Engineer: What surface does this minibinder cover on its target, the type VI secretion system VasD/TssJ family lipoprotein of Paludibacterium purpuratum?

The target is: MRACLRSFCLLFALAGCATPPPEPSVVRIAIQAGDALNPDSDGRPSPVEIWLYELKSKSHFEAVSFFELYTHPDNTLDNSVQAHTQLTVTPGERLVFNHPLTPGTHHLAVLVAFHDIEHSRWRALVDTEPGGAVSIKLDAQHIAMTGEHAQVEVGALSRLVAPIWQTFKPSAPPLPFD

The starting binder is: DDYYYDNYYYYQLFTLLRLHIRHYKRKKKRLYDDDDYRYIKDFYRERFRRRGGDDDDLDRFFRRFVNE

Backbone model:
């Protein structure tokens, strides 16, 4: 009995004596882009630039203009921006990744630089917390976001798809403005 | 063949530049000042240069959009 217990404790001690470093707080982000994403003037689907903002406060975000936010996010949002990340999403793309959250972040906000800003739904915001999940859906000129609070982990492997910074490689159209 | 990627990125940048200038014109209610456009131009110039763009092309499109 003592030999079995000591052998178990030794194995447990060897495996668990070192505490791992604290895991960074993360939120799981899933992005689904439609095939008709961000059409150009010829109706051709196009890649789109998006910005993720981690915010302390959601004040001002729904009230500011696209261009003030796109150009000067920190000043425009009264220093509420904890971090911002740029990525490019292509038509039909599906992405899933873990995004680290800066301490003090309570909201994840997204700006989408659609070609037709004036007739698009180009922003969305959800409340967020570590261990939560965010679903982002992009269609031709609309973003929709939904958030889920932290859930009991079910033990499924997290799927980390390709890095979100992969280069888009489409057939290039001619420049529309000559 | 980096030229093909540049065309998609340039289309995005020039589309946003055009809309940004139009937005600024709609909000301006006082005396015109050419320096008011400088911060818009500098913002898009930096992004254009990151993609290998030529400043002369940016300057040409910028002047076109201001004069629309």
């Amino acid at each position: 009995m003592r030999a079995c217990l000591r052998s178990f404790c030794l194995l447990f001690a060897l495996a668990g004596c070192a505490t791992p470093p604290p895991e960074p707080s993360v939120v799981r982000i899933a992005i689904q882009a439609g095939d008709a994403l961000n059409p150009d003037s010829d109706g051709r689907p196009s890649p789109v630039e998006i910005w993720l903002y981690e915010l302390k406060s959601k004040s001002h975000f729904e009230a500011v203009s696209f261009f003030e936010l796109y150009t000067h996010p920190d000043n425009t949002l009264d220093n509420s921006v904890q971090a911002h990340t740029q990525l490019t999403v292509t038509p039909g793309e599906r992405l899933v990744f873990n995004h680290p959250l800066t301490p003090g972040t309570h909201h994840l906000a997204v700006l989408v630089a659609f070609h037709d800003i004036e007739h698009s739904r180009w922003r969305a915001l959800v409340d967020t917390e570590p261990g939560g999940a965010v679903s982002i859906k992009l269609d031709a000129q609309h973003i929709a976001m939904t958030g889920e609070h932290a859930q009991v982990e079910v033990g499924a492997l997290s799927r980390l798809v390709a890095p979100i910074w992969q280069t888009f490689k489409p057939s290039a159209p001619p420049l529309p403005f000559d | 063949d980096d030229y093909y990627y540049d065309n998609y990125y340039y289309y995005q940048l020039f589309t946003l530049l055009r809309l940004h200038i139009r937005h600024y014109k709609r909000k301006k209610k006082r005396l015109y000042d050419d320096d008011d456009y400088r911060y818009i131009k500098d913002f898009y110039r930096e992004r254009f240069r990151r993609r290998g763009g030529d400043d002369d092309d940016l300057d040409r499109f910028f002047r076109r959009f201001v004069n629309e």

Analyst: It covers an aromatic helical patch at target F66, F67 and Y70, and loops around P47 and H115. All structures and binding effects here are computed, not measured, and may be mistaken.

Engineer: Is the Y8P/L19A mutant a poorer binder than the starting design?

Analyst: No, it is predicted to bind better and becomes the parent for further mutations. Both smaller residues, in the binder's first helix, keep their packing: P8 on target P47, A19 on target F67. The pose shifts, bringing binder Y9 against target P47.

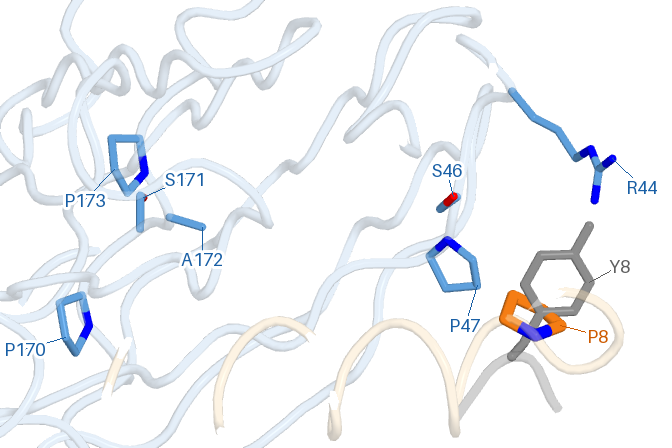
Y8P near target S46, P47 and P173, with the old side chain gray, the new orange and target residues blue. These views use one predicted model apiece and draw its polar contacts as dashes; the text goes by what most predictions agree on, which may be fewer bonds.

Engineer: Up, down or flat: binding after Y9F/Q12L/T15S/H23Y?

Analyst: Far down, as modelled. S15 and Y23 add hydrogen bonds to target H115 and S65, and F9 packs more widely, so the contacts offer little explanation. Possibly nonpolar L12 sits poorly beside the target's charged E49.

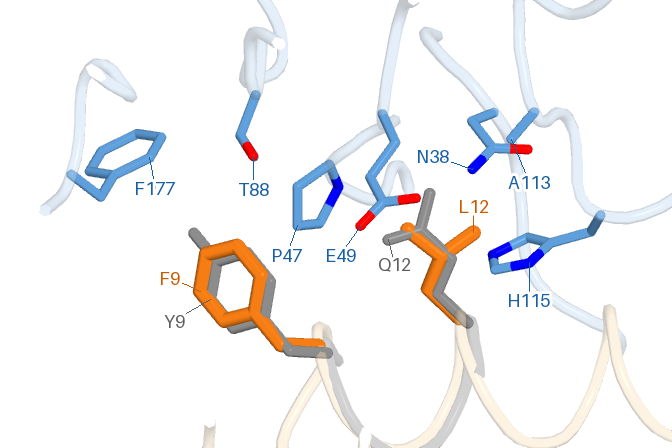
Q12L and Y9F with target P47, E49, T88 and H115.

Engineer: True or false: K27G/F43V would cost some binding.

Analyst: True, predicted binding falls. G27 forfeits a salt bridge to target E68, and V43, in the second helix, touches target T71 but no longer Y70. Either loss could matter.

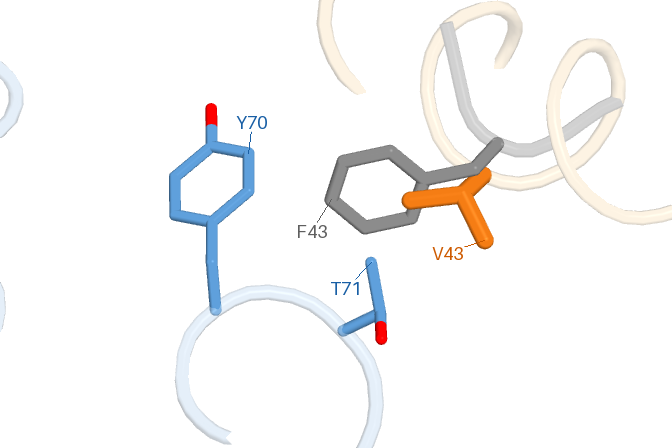
F43V beside target Y70 and T71.

Engineer: Does L16F/F43M bind more poorly than the parent?

Analyst: Yes, far more poorly in the prediction, which cannot place it reliably. Binder L16 normally nestles against target F66, Y70 and A113. Phenylalanine may crowd that spot, though F43M also removes a ring from target Y70.

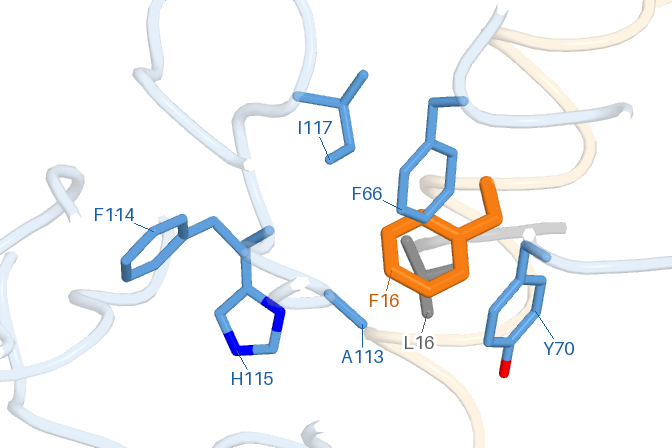
L16F among target F66, Y70, A113 and I117.

Engineer: Up, down or flat after Q12N/T15S/R30G/Y39E?

Analyst: Up, by prediction, and this is the new parent. The shorter N12 amide hydrogen-bonds to target N38 and the A113 backbone, while S15 bonds to target H115. Small polar groups seem to suit these loops, though no mutation is isolated. E39 gives up tyrosine's hydrogen bonds, and G30 sits in a loop without steady contact.

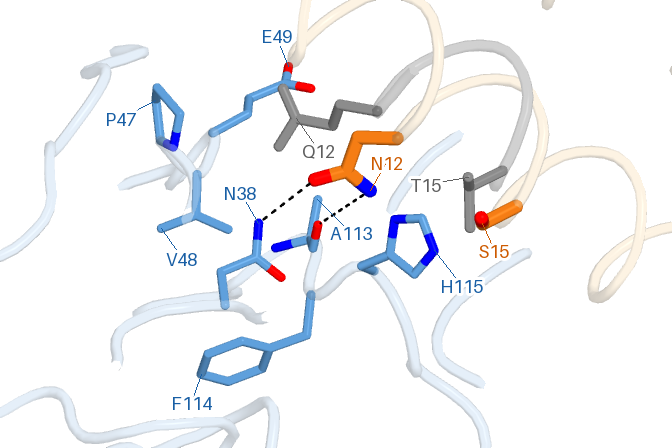
Q12N and T15S with target N38, A113 and H115.

Engineer: True or false: Y9D/H20Q would weaken binding.

Analyst: True, the computed loss is large. Q20 still rests on target F67, but D9 abandons the tyrosine's packing against target P47 and T88. A short, charged side chain probably cannot replace that ring.

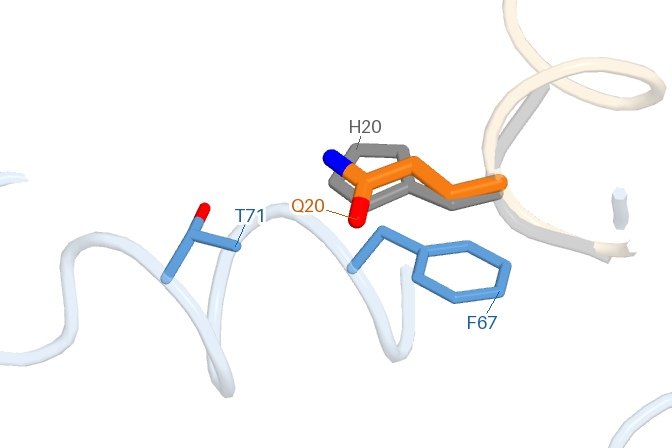
H20Q beside target F67 and T71.

Engineer: Is L16R/A19M a poorer binder than the parent?

Analyst: Yes, it is expected to be poorer. M19 keeps alanine's partners. R16 gains a salt bridge to target E49 but leaves F66 and I117, suggesting that a charge pair is a poor trade for hydrophobic packing here.

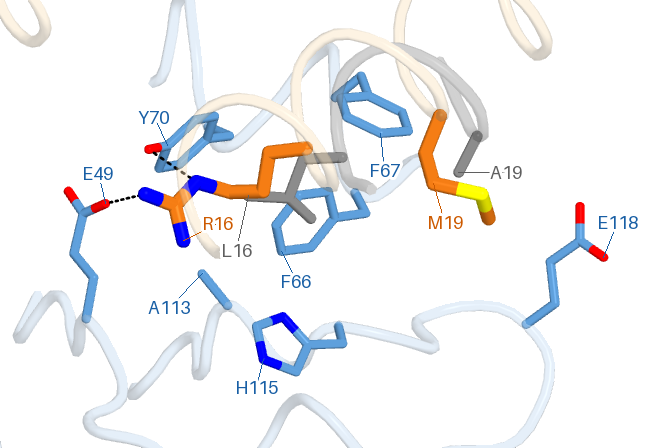
L16R and A19M with target E49, F66, F67 and Y70.

Engineer: Up, down or flat: binding after D6Y/E46D/R51Y?

Analyst: Flat in the prediction, so the parent stays. Loop residue Y6 picks up target D40 and R44, Y51 loses a salt bridge to target E49, and D46 makes no lasting contact. Gain and loss may cancel.

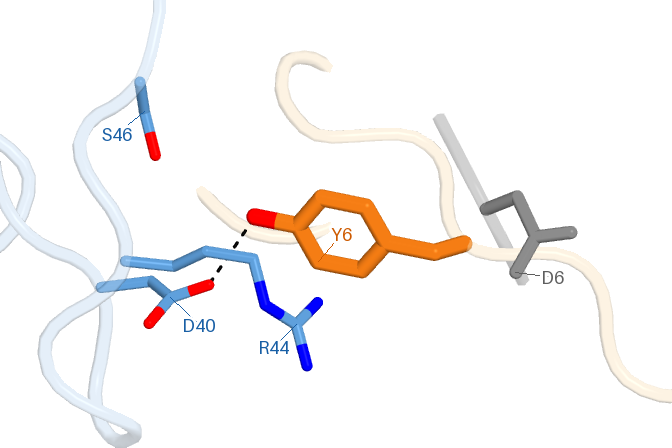
D6Y near target D40, R44 and S46.

Engineer: True or false: H23E/L58I/F61E would cost some binding.

Analyst: False; it gains predicted binding and becomes the parent. E23 keeps histidine's packing on target F67 and accepts a hydrogen bond from S65. I58 and E61, in the third helix, have no steady target partner but could contribute indirectly.

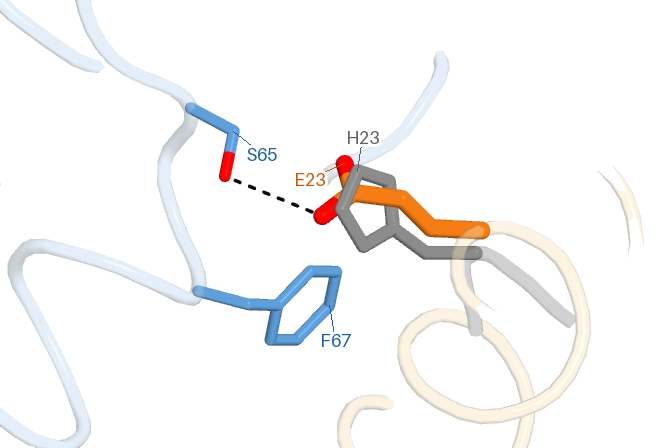
H23E beside target S65 and F67.

Engineer: Is the E23Y/F43H mutant a poorer binder?

Analyst: Yes, as modelled. Y23 preserves the contacts with target S65 and F67. H43 bonds to target H72 but lets go of Y70, which may be the costlier change.

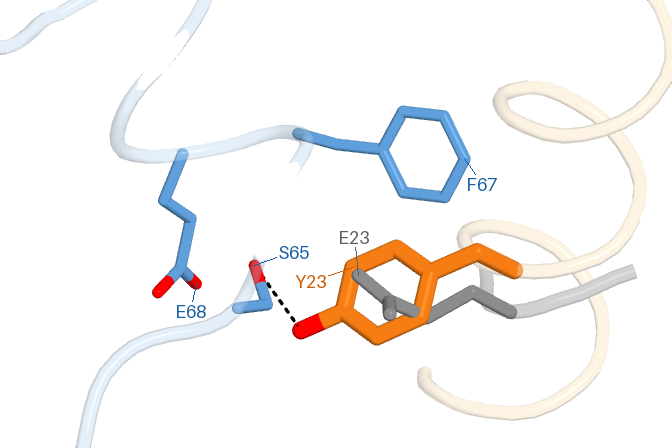
E23Y with target S65, F67 and E68.

Engineer: Which way does binding go after Y9F/R51Y/D59E?

Analyst: Down, by prediction. F9 extends its packing to target E49 and T88, and E59 stays off the interface. Y51 reduces the salt bridge with target E49 to a hydrogen bond, so the missing charge may matter, as may binder Y9's lost hydroxyl.

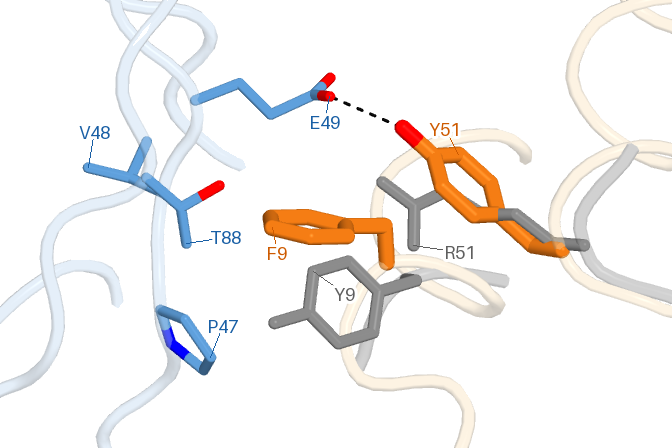
Y9F and R51Y near target P47, E49 and T88.

Engineer: True or false: Y9D/N12Y/A19L/F43K would reduce binding.

Analyst: True, predicted binding drops steeply, with no dependable pose to inspect. Charges replace the rings lying on target P47 and Y70, and two small residues grow, so several causes are plausible.

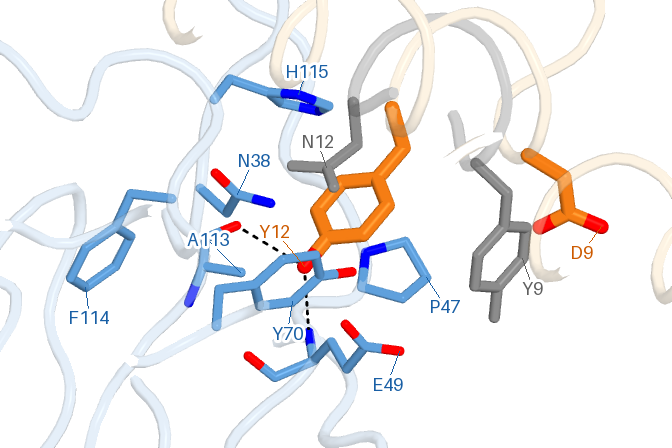
N12Y and Y9D with target P47, A113 and H115.

Engineer: Is Y11W/R22L/E39H/R51F poorer than the parent?

Analyst: Yes, computed binding is much weaker. Binder Y11 lies against target D40 and H115 and bonds to the S41 backbone, whereas bulkier W11 only grazes H115. The other mutations remove salt bridges to target E118 and E49 and a hydrogen bond to H72.

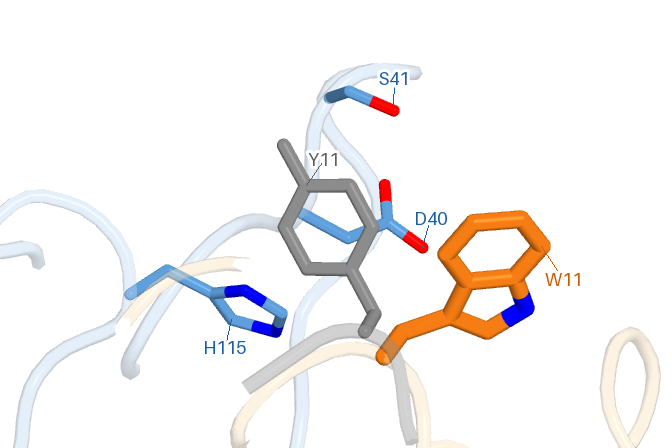
Y11W beside target D40, S41 and H115.

Engineer: Up, down or flat after Y11F/K27A/E39Q/F43M?

Analyst: Sharply down, as predicted. F11 keeps its packing but lacks the hydroxyl for target S41. An earlier improved mutant also loses that bond, so other losses probably contribute: M43 leaves target Y70, Q39 leaves target H72, and A27 drops faint contacts.

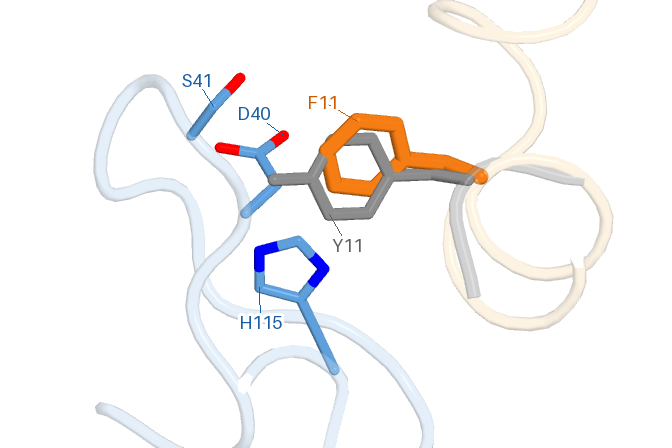
Y11F with target D40, S41 and H115.

Engineer: True or false: Y11L/R22N/E39R/F43A would cost some binding.

Analyst: True, modelled binding declines. L11 merely brushes target H115, N22 cannot form the salt bridge to target E118, R39 loses target H72, and A43 falls short of target Y70. The contacts do not explain why this drop is milder than the previous one.

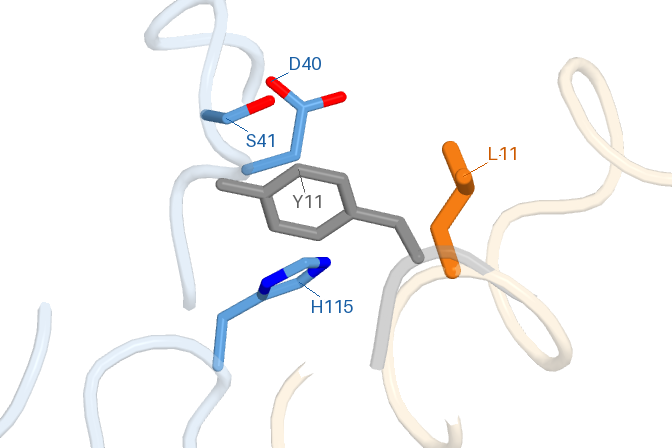
Y11L near target D40, S41 and H115.

Engineer: Does P8D/A19L/D59E make a poorer binder?

Analyst: Yes, in the prediction. D8 gains a salt bridge to target R44 and L19 retains target F67 and E118, yet binder Y11 loses its contacts. Extra bulk at 19 or the loss of proline may reseat the helix.

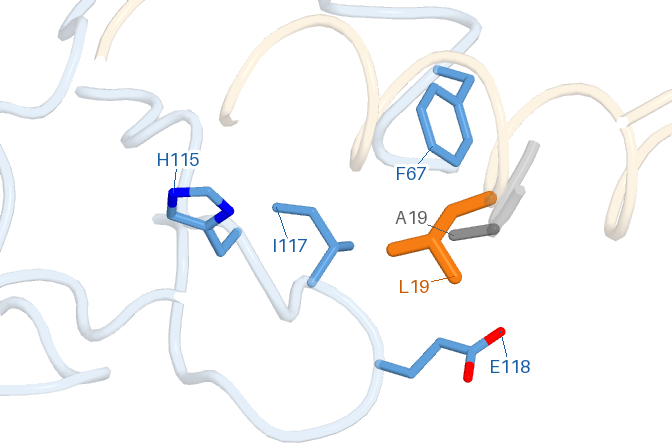
A19L among target F67, H115, I117 and E118.

Engineer: Up, down or flat: binding after N12Y/E39F/R47L?

Analyst: Far down, by prediction, and no trustworthy pose emerges. Tyrosine may be too large where binder N12 bonds to target A113 and H115. However, F39 also replaces a hydrogen-bond partner of target H72, and L47 removes a charge near target Y70.

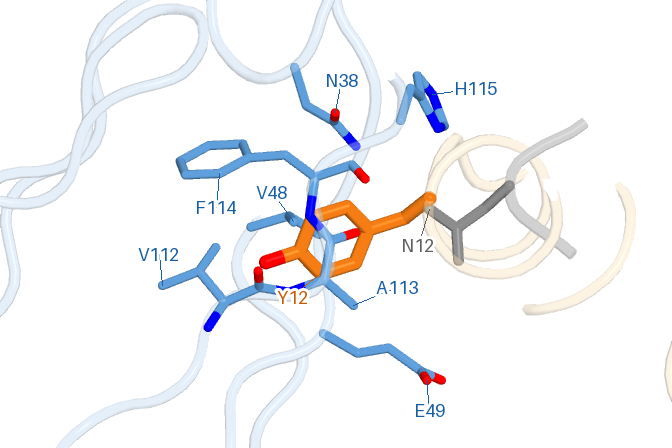
N12Y laid onto the parent's pose, with target N38, A113 and H115.

Engineer: Which design is best overall?

Analyst: The one combining Y8P/L19A, Q12N/T15S/R30G/Y39E and H23E/L58I/F61E. It is predicted to bind far better than the start, with a confidently modelled interface.

Its sequence is: DDYYYDNPYYYNLFSLLRAHIREYKRKKKGLYDDDDYREIKDFYRERFRRRGGDDDDIDREFRRFVNE

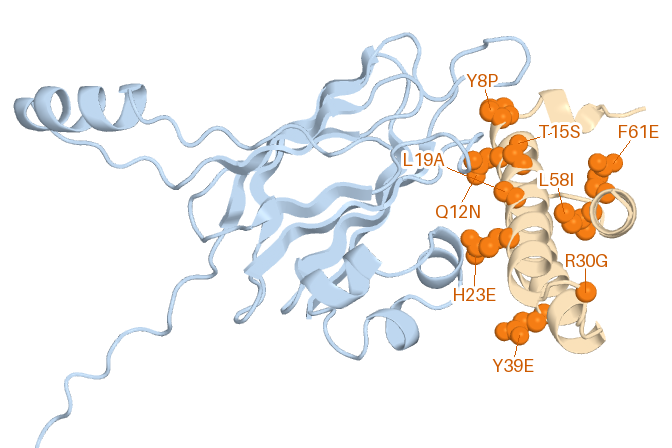
The final complex, with the target pale blue, the binder pale orange and side chains changed from the start as orange spheres.

Engineer: What does this target want from a binder?

Analyst: The mutations come in groups, so each preference is an inference. The predictions favor hydrophobic cover for the aromatic patch: binder L16 against target F66, F67, Y70 and I117, a small A19 on target F67, and F43 on target Y70 and T71. Along the loops, they favor binder P8 and Y9 on target P47, Y11 by target D40 and S41, and small, polar N12 and S15 at target H115. Around these, binder R22 and R51 pair with target E118 and E49, while binder E23 and E39 hydrogen-bond to target S65 and H72.

They argue against bulky residues at binder positions 12 and 19, a ring or charge at 16, and replacing Y9, Y11 or F43. New polar contacts do not appear to repay lost packing on the target's aromatic patch.